# A minibinder for a Pseudomonas calcineurin-like phosphoesterase

The target is a calcineurin-like phosphoesterase domain-containing protein from Pseudomonas, possibly represented here by a single domain.

Target sequence: MSRFSRGRMQNRLVTHKILATNTVGDDWICSDIHGQIDILQSMLLEIDFDPKVDRLIFVGDLIDRGPDSLKALNFVLNSPQYYSVIGNHELLFWASYRDSKLVNKRRGLGGEWADSLSRAEHQRLMQEIERQFPLAISLQTSQGVIGIVHAQSPFDSWRKWKTEPFSSELAKKCTWDWSKSRAGGAMVSEVDVVVSGHIGRNTLIRGNQIWIDTLDTTGRPTILSACDLIGMVSQR

Starting design, a helical minibinder of 72 residues: RDLFHMLQQITYDPDLTPEEKRRRFEALLREVLRVFGEDASEEKKAEIMRRFNELSVDEIPDYIPEALMELF

Predicted starting complex, target first:
């Protein structure tokens, strides 16, 4: 049975996006914020984020559980300097537009804020997520390539993202699985570092893979410069 | 509550024996089935629990998210 025959091509999520090197400002990676937009904005002031030249790339999970999911989602969707991969919470929000069986599951994961959206608002946001939130991002920098994926890459080589077609199974695996965070220091080839969120603990490094979802343990997301990320994955 | 938070707390608790971890993982999986498995047959839920019982305690943390994804 072909999974692709159930979804229309124009309604599929984007699998992979490449961001070219920023030659005019800095790139910053931000972990799961779950609606904590006020904390995020305070942290952007702390690092002197310059929205004219800098880019901010999220690991997903902008929404659910916290106080301002809609504001957080619009903050990222409405400005060209903000990027995100899709998190498991955005994937469920997206899927629940077409599949009412998923509404109770969305509520169970802290997504009840979405119940107040009109169908038109939900459709608009779902379509923006389709257009703007790929499963994975390759961020090119002068120091190397940073792979960004919400939970983990299911591939041992990052190059596979360039050729892998979209599937719902891929979307579930890369937004939900945490097995690589529990394994020993396996490397993902063809990339300098893979950065993820999702698992809700202190910053964790396994090989060239790093998980930065610190919101639950510290009360704050983690924001790191792209330069710092590559340095944190020691190759010496 | 947050599944990964609970998984982390059980997995990395230094004071739990493997038997205590298994008991807590079983309780967590049963709660997942209760909250998210309302549309699943009793046969499917029983199969999920059967597979759980065949796993080592080290395999269970990877299994629980997979079982949840099967309910979606």
């Amino acid at each position: 049975m072909s999974r692709f025959s159930r979804g229309r091509m124009q309604n599929r999520l984007v699998t992979h996006k490449i961001l070219a090197t920023n030659t005019v400002g800095d790139d910053w990676i931000c972990s799961d914020i779950h609606g904590q937009i006020d904390i995020l904005q305070s942290m952007l002031l702390e690092i002197d984020f310059d929205p004219k030249v800098d880019r901010l790339i999220f690991v997903g999970d902008l929404i659910d559980r916290g106080p301002d999911s809609l504001k957080a989602l619009n903050f990222v969707l409405n400005s060209p300097q903000y990027y995100s991969v899709i998190g498991n919470h955005e994937l469920l929000f997206w899927a629940s537009y077409r599949d009412s069986k998923l509404v109770n599951k969305r509520r169970g994961l802290g997504g009840e804020w979405a119940d107040s959206l009109s169908r038109a608002e939900h459709q608009r946001l779902m379509q923006e997520i389709e257009r703007q939130f790929p499963l994975a991002i390759s961020l090119q920098t002068s120091q190397g390539v940073i792979g960004i994926v919400h939970a983990q890459s299911p591939f041992d080589s990052w190059r596979k993202w360039k050729t892998e077609p979209f599937s719902s199974e891929l979307a579930k695996k890369c937004t939900w699985d945490w097995s690589k965070s529990r394994a020993g220091g396996a490397m993902v080839s063809e990339v300098d570092v893979v950065v993820s969120g999702h698992i809700g603990r202190n910053t964790l490094i396994r090989g060239n893979q790093i998980w930065i979802d610190t919101l639950d343990t510290t009360g704050r997301p983690t924001i790191l410069s792209a330069c710092d990320l590559i340095g944190m994955v020691s190759q010496r | 509550r947050d599944l990964f938070h609970m998984l982390q707390q059980i997995t990395y608790d230094p004071d739990l024996t493997p038997e205590e971890k298994r008991r807590r993982f079983e309780a967590l999986l049963r709660e997942v089935l209760r909250v998210f498995g309302e549309d699943a047959s009793e046969e499917k839920k029983a199969e999920i629990m059967r597979r759980f019982n065949e796993l080592s305690v080290d395999e269970i943390p990877d299994y629980i998210p997979e079982a949840l994804m099967e309910l979606f």

The site includes two target tryptophans, W176 and W178, the loop from H198 to R201, and the stretch from K101 to G110. The target's R65, K172 and R182 add positive charge. All structures and binding effects described here are computed predictions, and none has been measured.

## Y12F and M69I

Assessed for binding to the target, the Y12F and M69I candidate is predicted to bind more strongly than the starting design. Binder residue 12, in the first helix, loses its hydrogen bond to target R201 but now lies against W178 and I199 as well, plausibly a good setting for a nonpolar ring. In the fourth helix, residue 69 keeps target K172 and W176 and adds K173. Neither edit can take sole credit, and both enter the working design.

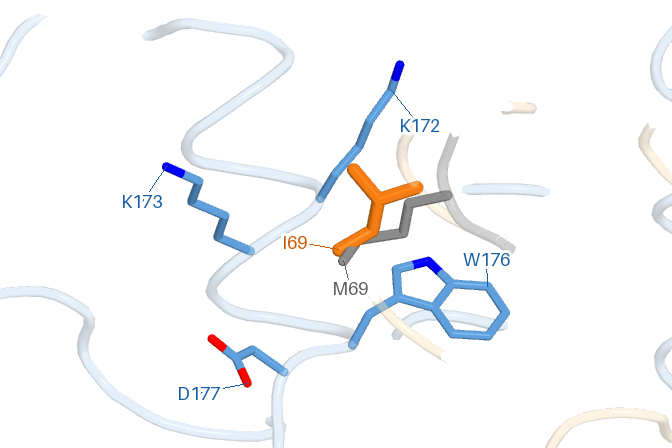
M69I beside target K172, K173 and W176, with the old side chain gray, the new one orange and target residues blue. Dashes in these pictures mark polar contacts in a single prediction; the text goes by what most predictions agree on, which may be fewer bonds.

## D2Y and V35Q

If tested, D2Y with V35Q should come out behind the working design. Binder D2, in the opening loop, forms a salt bridge with target R65 and a hydrogen bond with H89, whereas the uncharged tyrosine finds no lasting partner. Residue 35, in the second helix, only grazes the target either way. The binder shifts, and the lost charge pair seems the likelier cause.

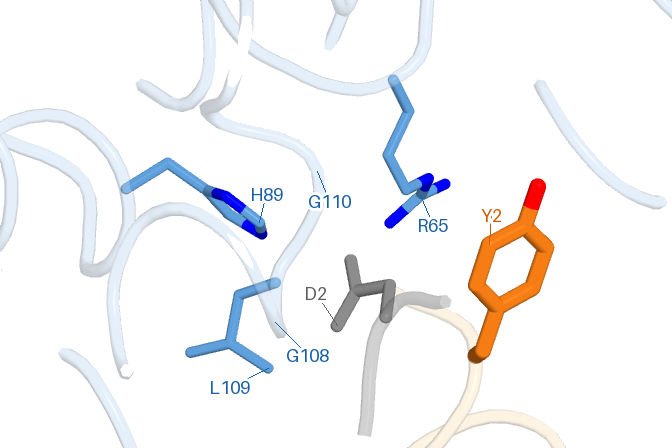
D2Y near target R65, H89 and L109.

## V35R and E38R

With V35R and E38R, predicted affinity falls sharply below that of the working design. Binder R35 gains a hydrogen bond to the backbone of target G108, but loop residue 38 loses its bond to target N104, and the binder moves. Two new positive charges may sit poorly near target K101 and K105.

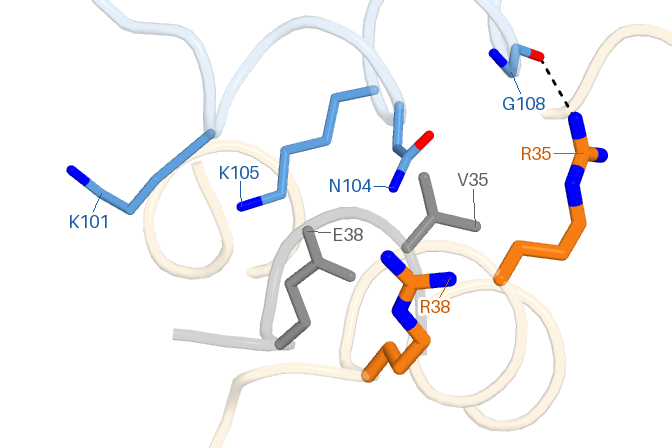
V35R and E38R alongside target K101, N104, K105 and G108.

## F4Y

F4Y likely makes a poorer binder than the working design. Binder F4, in the first helix, nestles among target W176, W178 and H198. Tyrosine keeps these neighbours and adds hydrogen bonds to H198 and the W176 backbone. However, binder Q8 changes backbone partners and binder T11 leaves target W178, suggesting that accommodating the hydroxyl costs more than its bonds return.

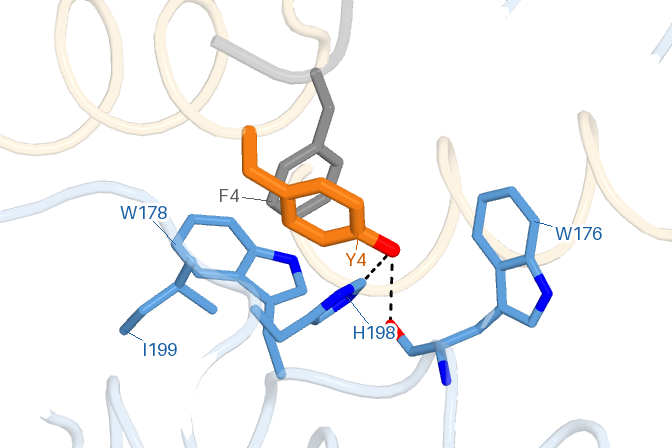
F4Y among target W176, W178, H198 and I199, with the old binder overlaid on the new pose.

## F12W and D58Q

What F12W and D58Q produce is essentially unaltered predicted binding. The larger ring at binder position 12 retains target W178, I199 and R201 and reaches L204. Residue 58, in the fourth helix, bonds to target R182 through its own backbone, which either side chain allows. The extra contact brings no evident net benefit, and neither edit is kept.

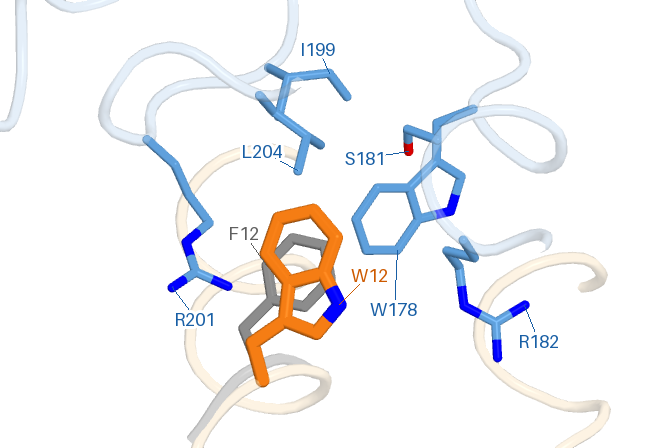
F12W against target W178, I199, R201 and L204, with the old binder overlaid on the new pose.

## L3H and F72Y

The L3H and F72Y candidate is computed to bind far less strongly than the working design. In the first helix, binder residue 3 loses a backbone-to-backbone hydrogen bond with target G108. The terminal ring at 72 exchanges target L91 and A95 for W176. Both edits add polarity near nonpolar target residues, and either could be responsible.

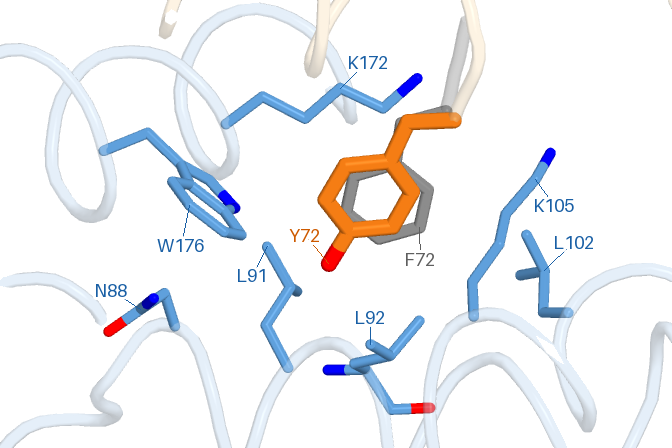
F72Y near target L91, L92, L102, K172 and W176.

## E38L

Put to the test, E38L should trail the working design. Leucine cannot reproduce the hydrogen bond from binder E38 to target N104 and scarcely reaches that residue. Because this edit stands alone, it supports a role for the glutamate, whose loss may also have hurt the earlier double-arginine candidate.

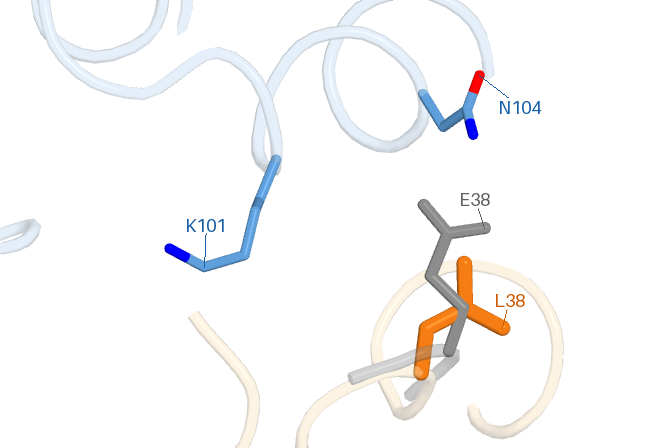
E38L beside target K101 and N104.

## P65N

The predicted affinity of the P65N candidate rises above that of the working design. Binder P65, in the fourth helix, only brushes target W176 and W178. Asparagine hydrogen-bonds to the W176 backbone and rests against W178, while binder D62 gains a hydrogen bond to that same tryptophan. These gains apparently outweigh backbone bonds lost elsewhere, and removing proline may also relax the helix. The edit is carried forward.

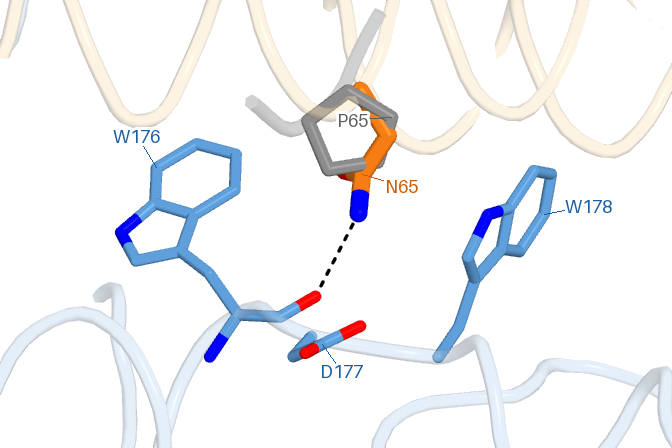
P65N facing target W176, D177 and W178.

## P61Y and F72T

P61Y with F72T likely gives a much poorer binder than the working design. Beforehand, binder P61 in the fourth helix lies against target W178, and binder F72 meets target L91, L92 and K172. The edited binder cannot be placed reliably, so there are no new contacts to explain the result.

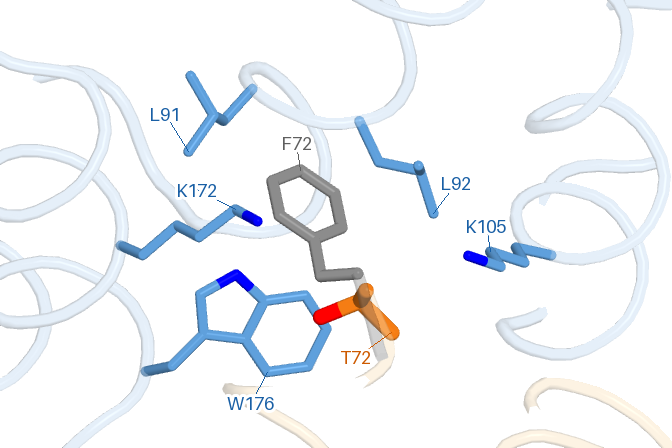
F72T with target L91, L92, K172 and W176.

## V35I and F72Q

V35I and F72Q leave modelled binding about level with the working design. Binder I35 settles against target G108, while binder Q72 trades target L91, L92 and K172 for W176. A terminal aromatic ring therefore appears dispensable here, although the isoleucine could be masking a loss. The working design is unchanged.

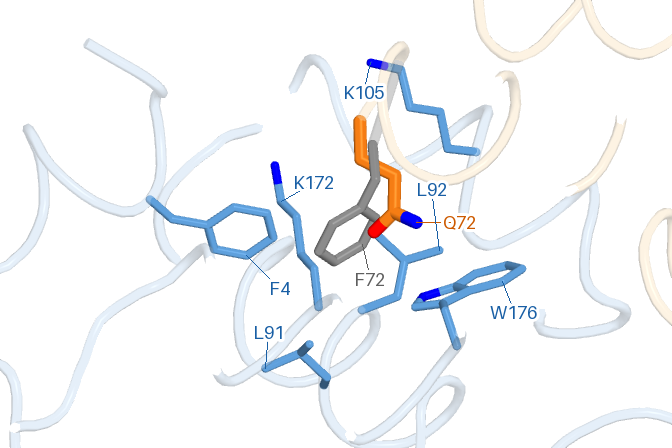
F72Q near target L91, L92, K172 and W176.

## N65I and L68F

The candidate carrying N65I and L68F is predicted to bind more strongly than the working design. Binder residue 65 gives up its hydrogen bond to the target backbone for nonpolar contact with both W176 and W178. One helical turn along, binder F68 meets target W176, as leucine did. Fuller hydrophobic cover of the tryptophans is a reasonable explanation, though the contributions cannot be separated. Both edits join the working design.

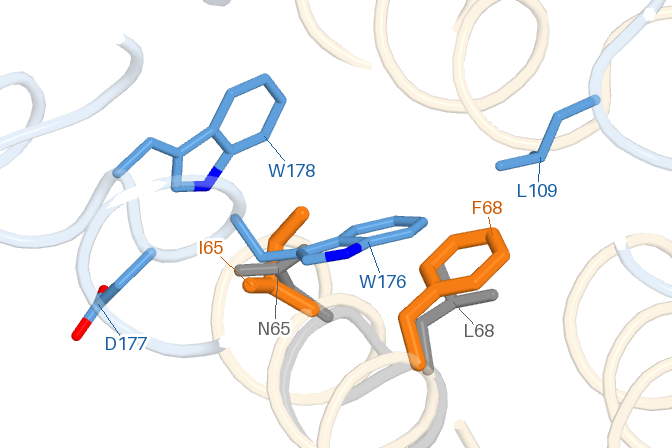
N65I and L68F beside target L109, W176 and W178.

## R1M and I69M

In a test, R1M with I69M should fall far behind the working design. Binder residue 69 touches target K172 and W176 in either form. The clearer change is at the binder's amino terminus: residue 1 switches its backbone bond from target G110 to G108, L3 loses its bond to target G108, and F4 leaves target W176. This rearrangement may explain the loss, but a cost from methionine at 69 remains possible.

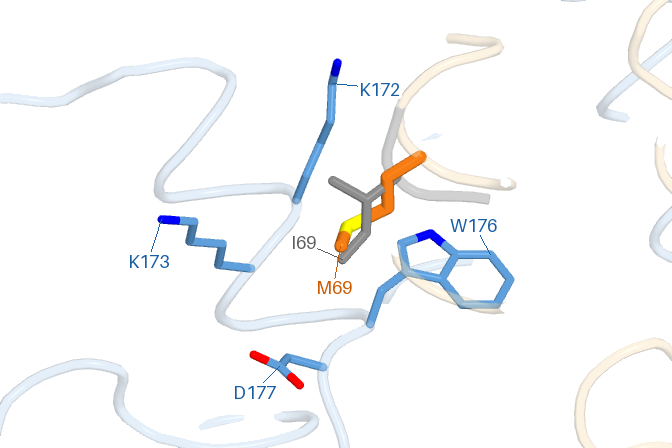
I69M next to target K172, K173 and W176.

## D62H

With D62H, computed affinity drops steeply from that of the working design. Binder D62, in the fourth helix, hydrogen-bonds to target W178 and forms a salt bridge with R182. Histidine lacks the negative charge, which probably matters, though the candidate yields no dependable bound structure to confirm it.

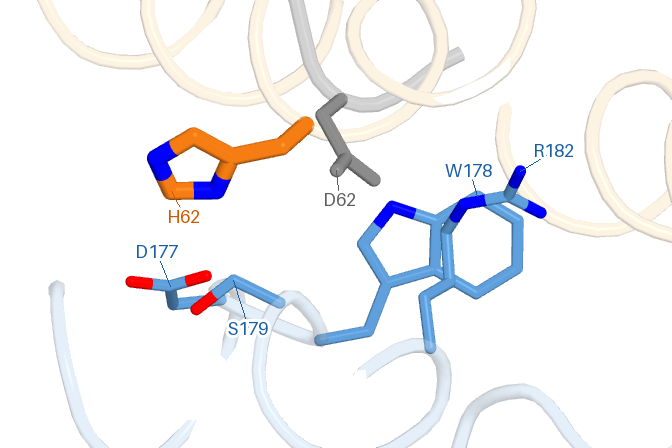
D62H with target W178, S179 and R182.

## F12Q and F68I

F12Q with F68I is likely a far poorer binder than the working design. Glutamine at binder position 12 loses target W178 and I199 and only skims R201. Binder I68 still meets target W176, but the amino terminus loses its backbone bonds to target G108 and G110. Losing the ring at 12 is a plausible cause, although the smaller residue at 68 may contribute.

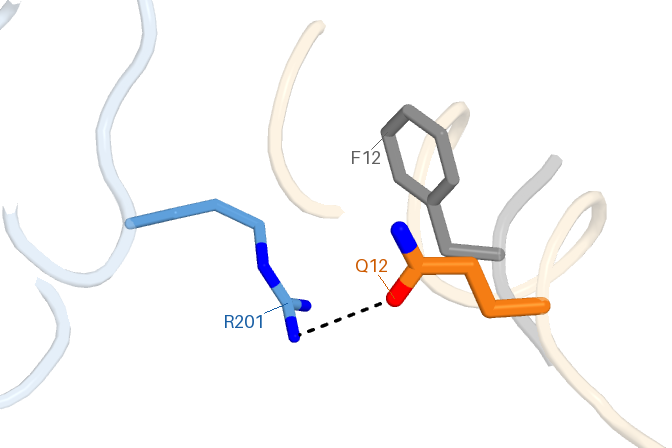
F12Q near target R201, with the old binder overlaid on the new pose.

## H5N and I65W

What H5N and I65W are expected to produce is much weaker binding than the working design's. Binder H5, in the first helix, lies against target R65 and hydrogen-bonds to D216, while binder I65 spans the two target tryptophans. Asparagine may be too short or tryptophan too bulky, but without a trustworthy model of the complex both ideas remain conjecture.

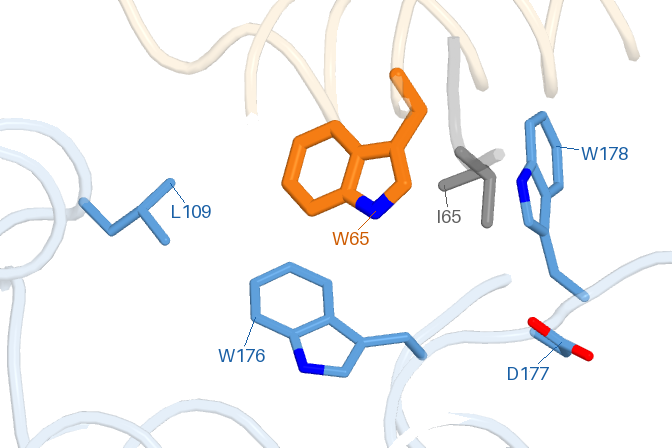
I65W with target L109, W176 and W178.

## The resulting design

The best design overall is the N65I and L68F candidate, which differs from the start by Y12F, P65I, L68F and M69I. It is predicted to bind far better than the starting design, with a confidently modelled interface.

Final sequence: RDLFHMLQQITFDPDLTPEEKRRRFEALLREVLRVFGEDASEEKKAEIMRRFNELSVDEIPDYIIEAFIELF

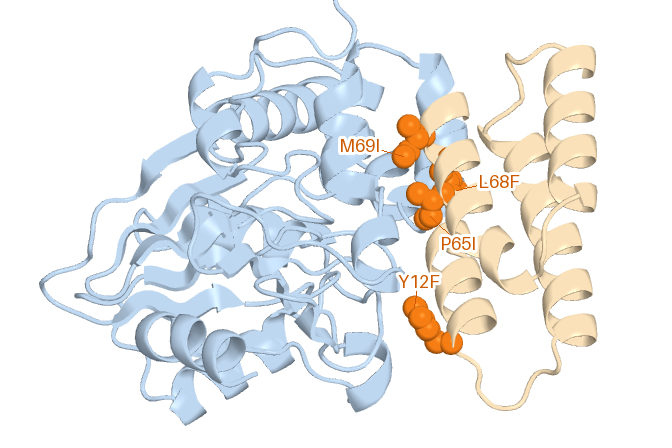
The whole final complex, with the target pale blue, the binder pale orange and side chains that differ from the start as orange spheres.

## What this target wants from a binder

The predictions favor hydrophobic cover of target W176 and W178 from two helices. The binder's first helix supplies F4, L7 and F12, with phenylalanine preferred to tyrosine at 4 and either phenylalanine or tryptophan apparently suitable at 12. Its fourth helix supplies P61, I65, F68 and I69, a mix of compact nonpolar residues and an aromatic ring.

Around that core, they favor acidic binder residues at 2, 38 and 62, facing target R65, N104 and R182 respectively. Binder H5 bonds to target D216, binder Q8 to the target backbone at H198 and I199, and the amino-terminal backbone to target G108 and G110. Binder positions 35, 58 and 72 appear to tolerate some substitutions.

The predictions argue against removing those acids, placing arginines near the target's lysines, or disturbing the amino terminus. They also discourage adding a hydroxyl to binder F4: an extra hydrogen bond in the core is no guarantee of a better design.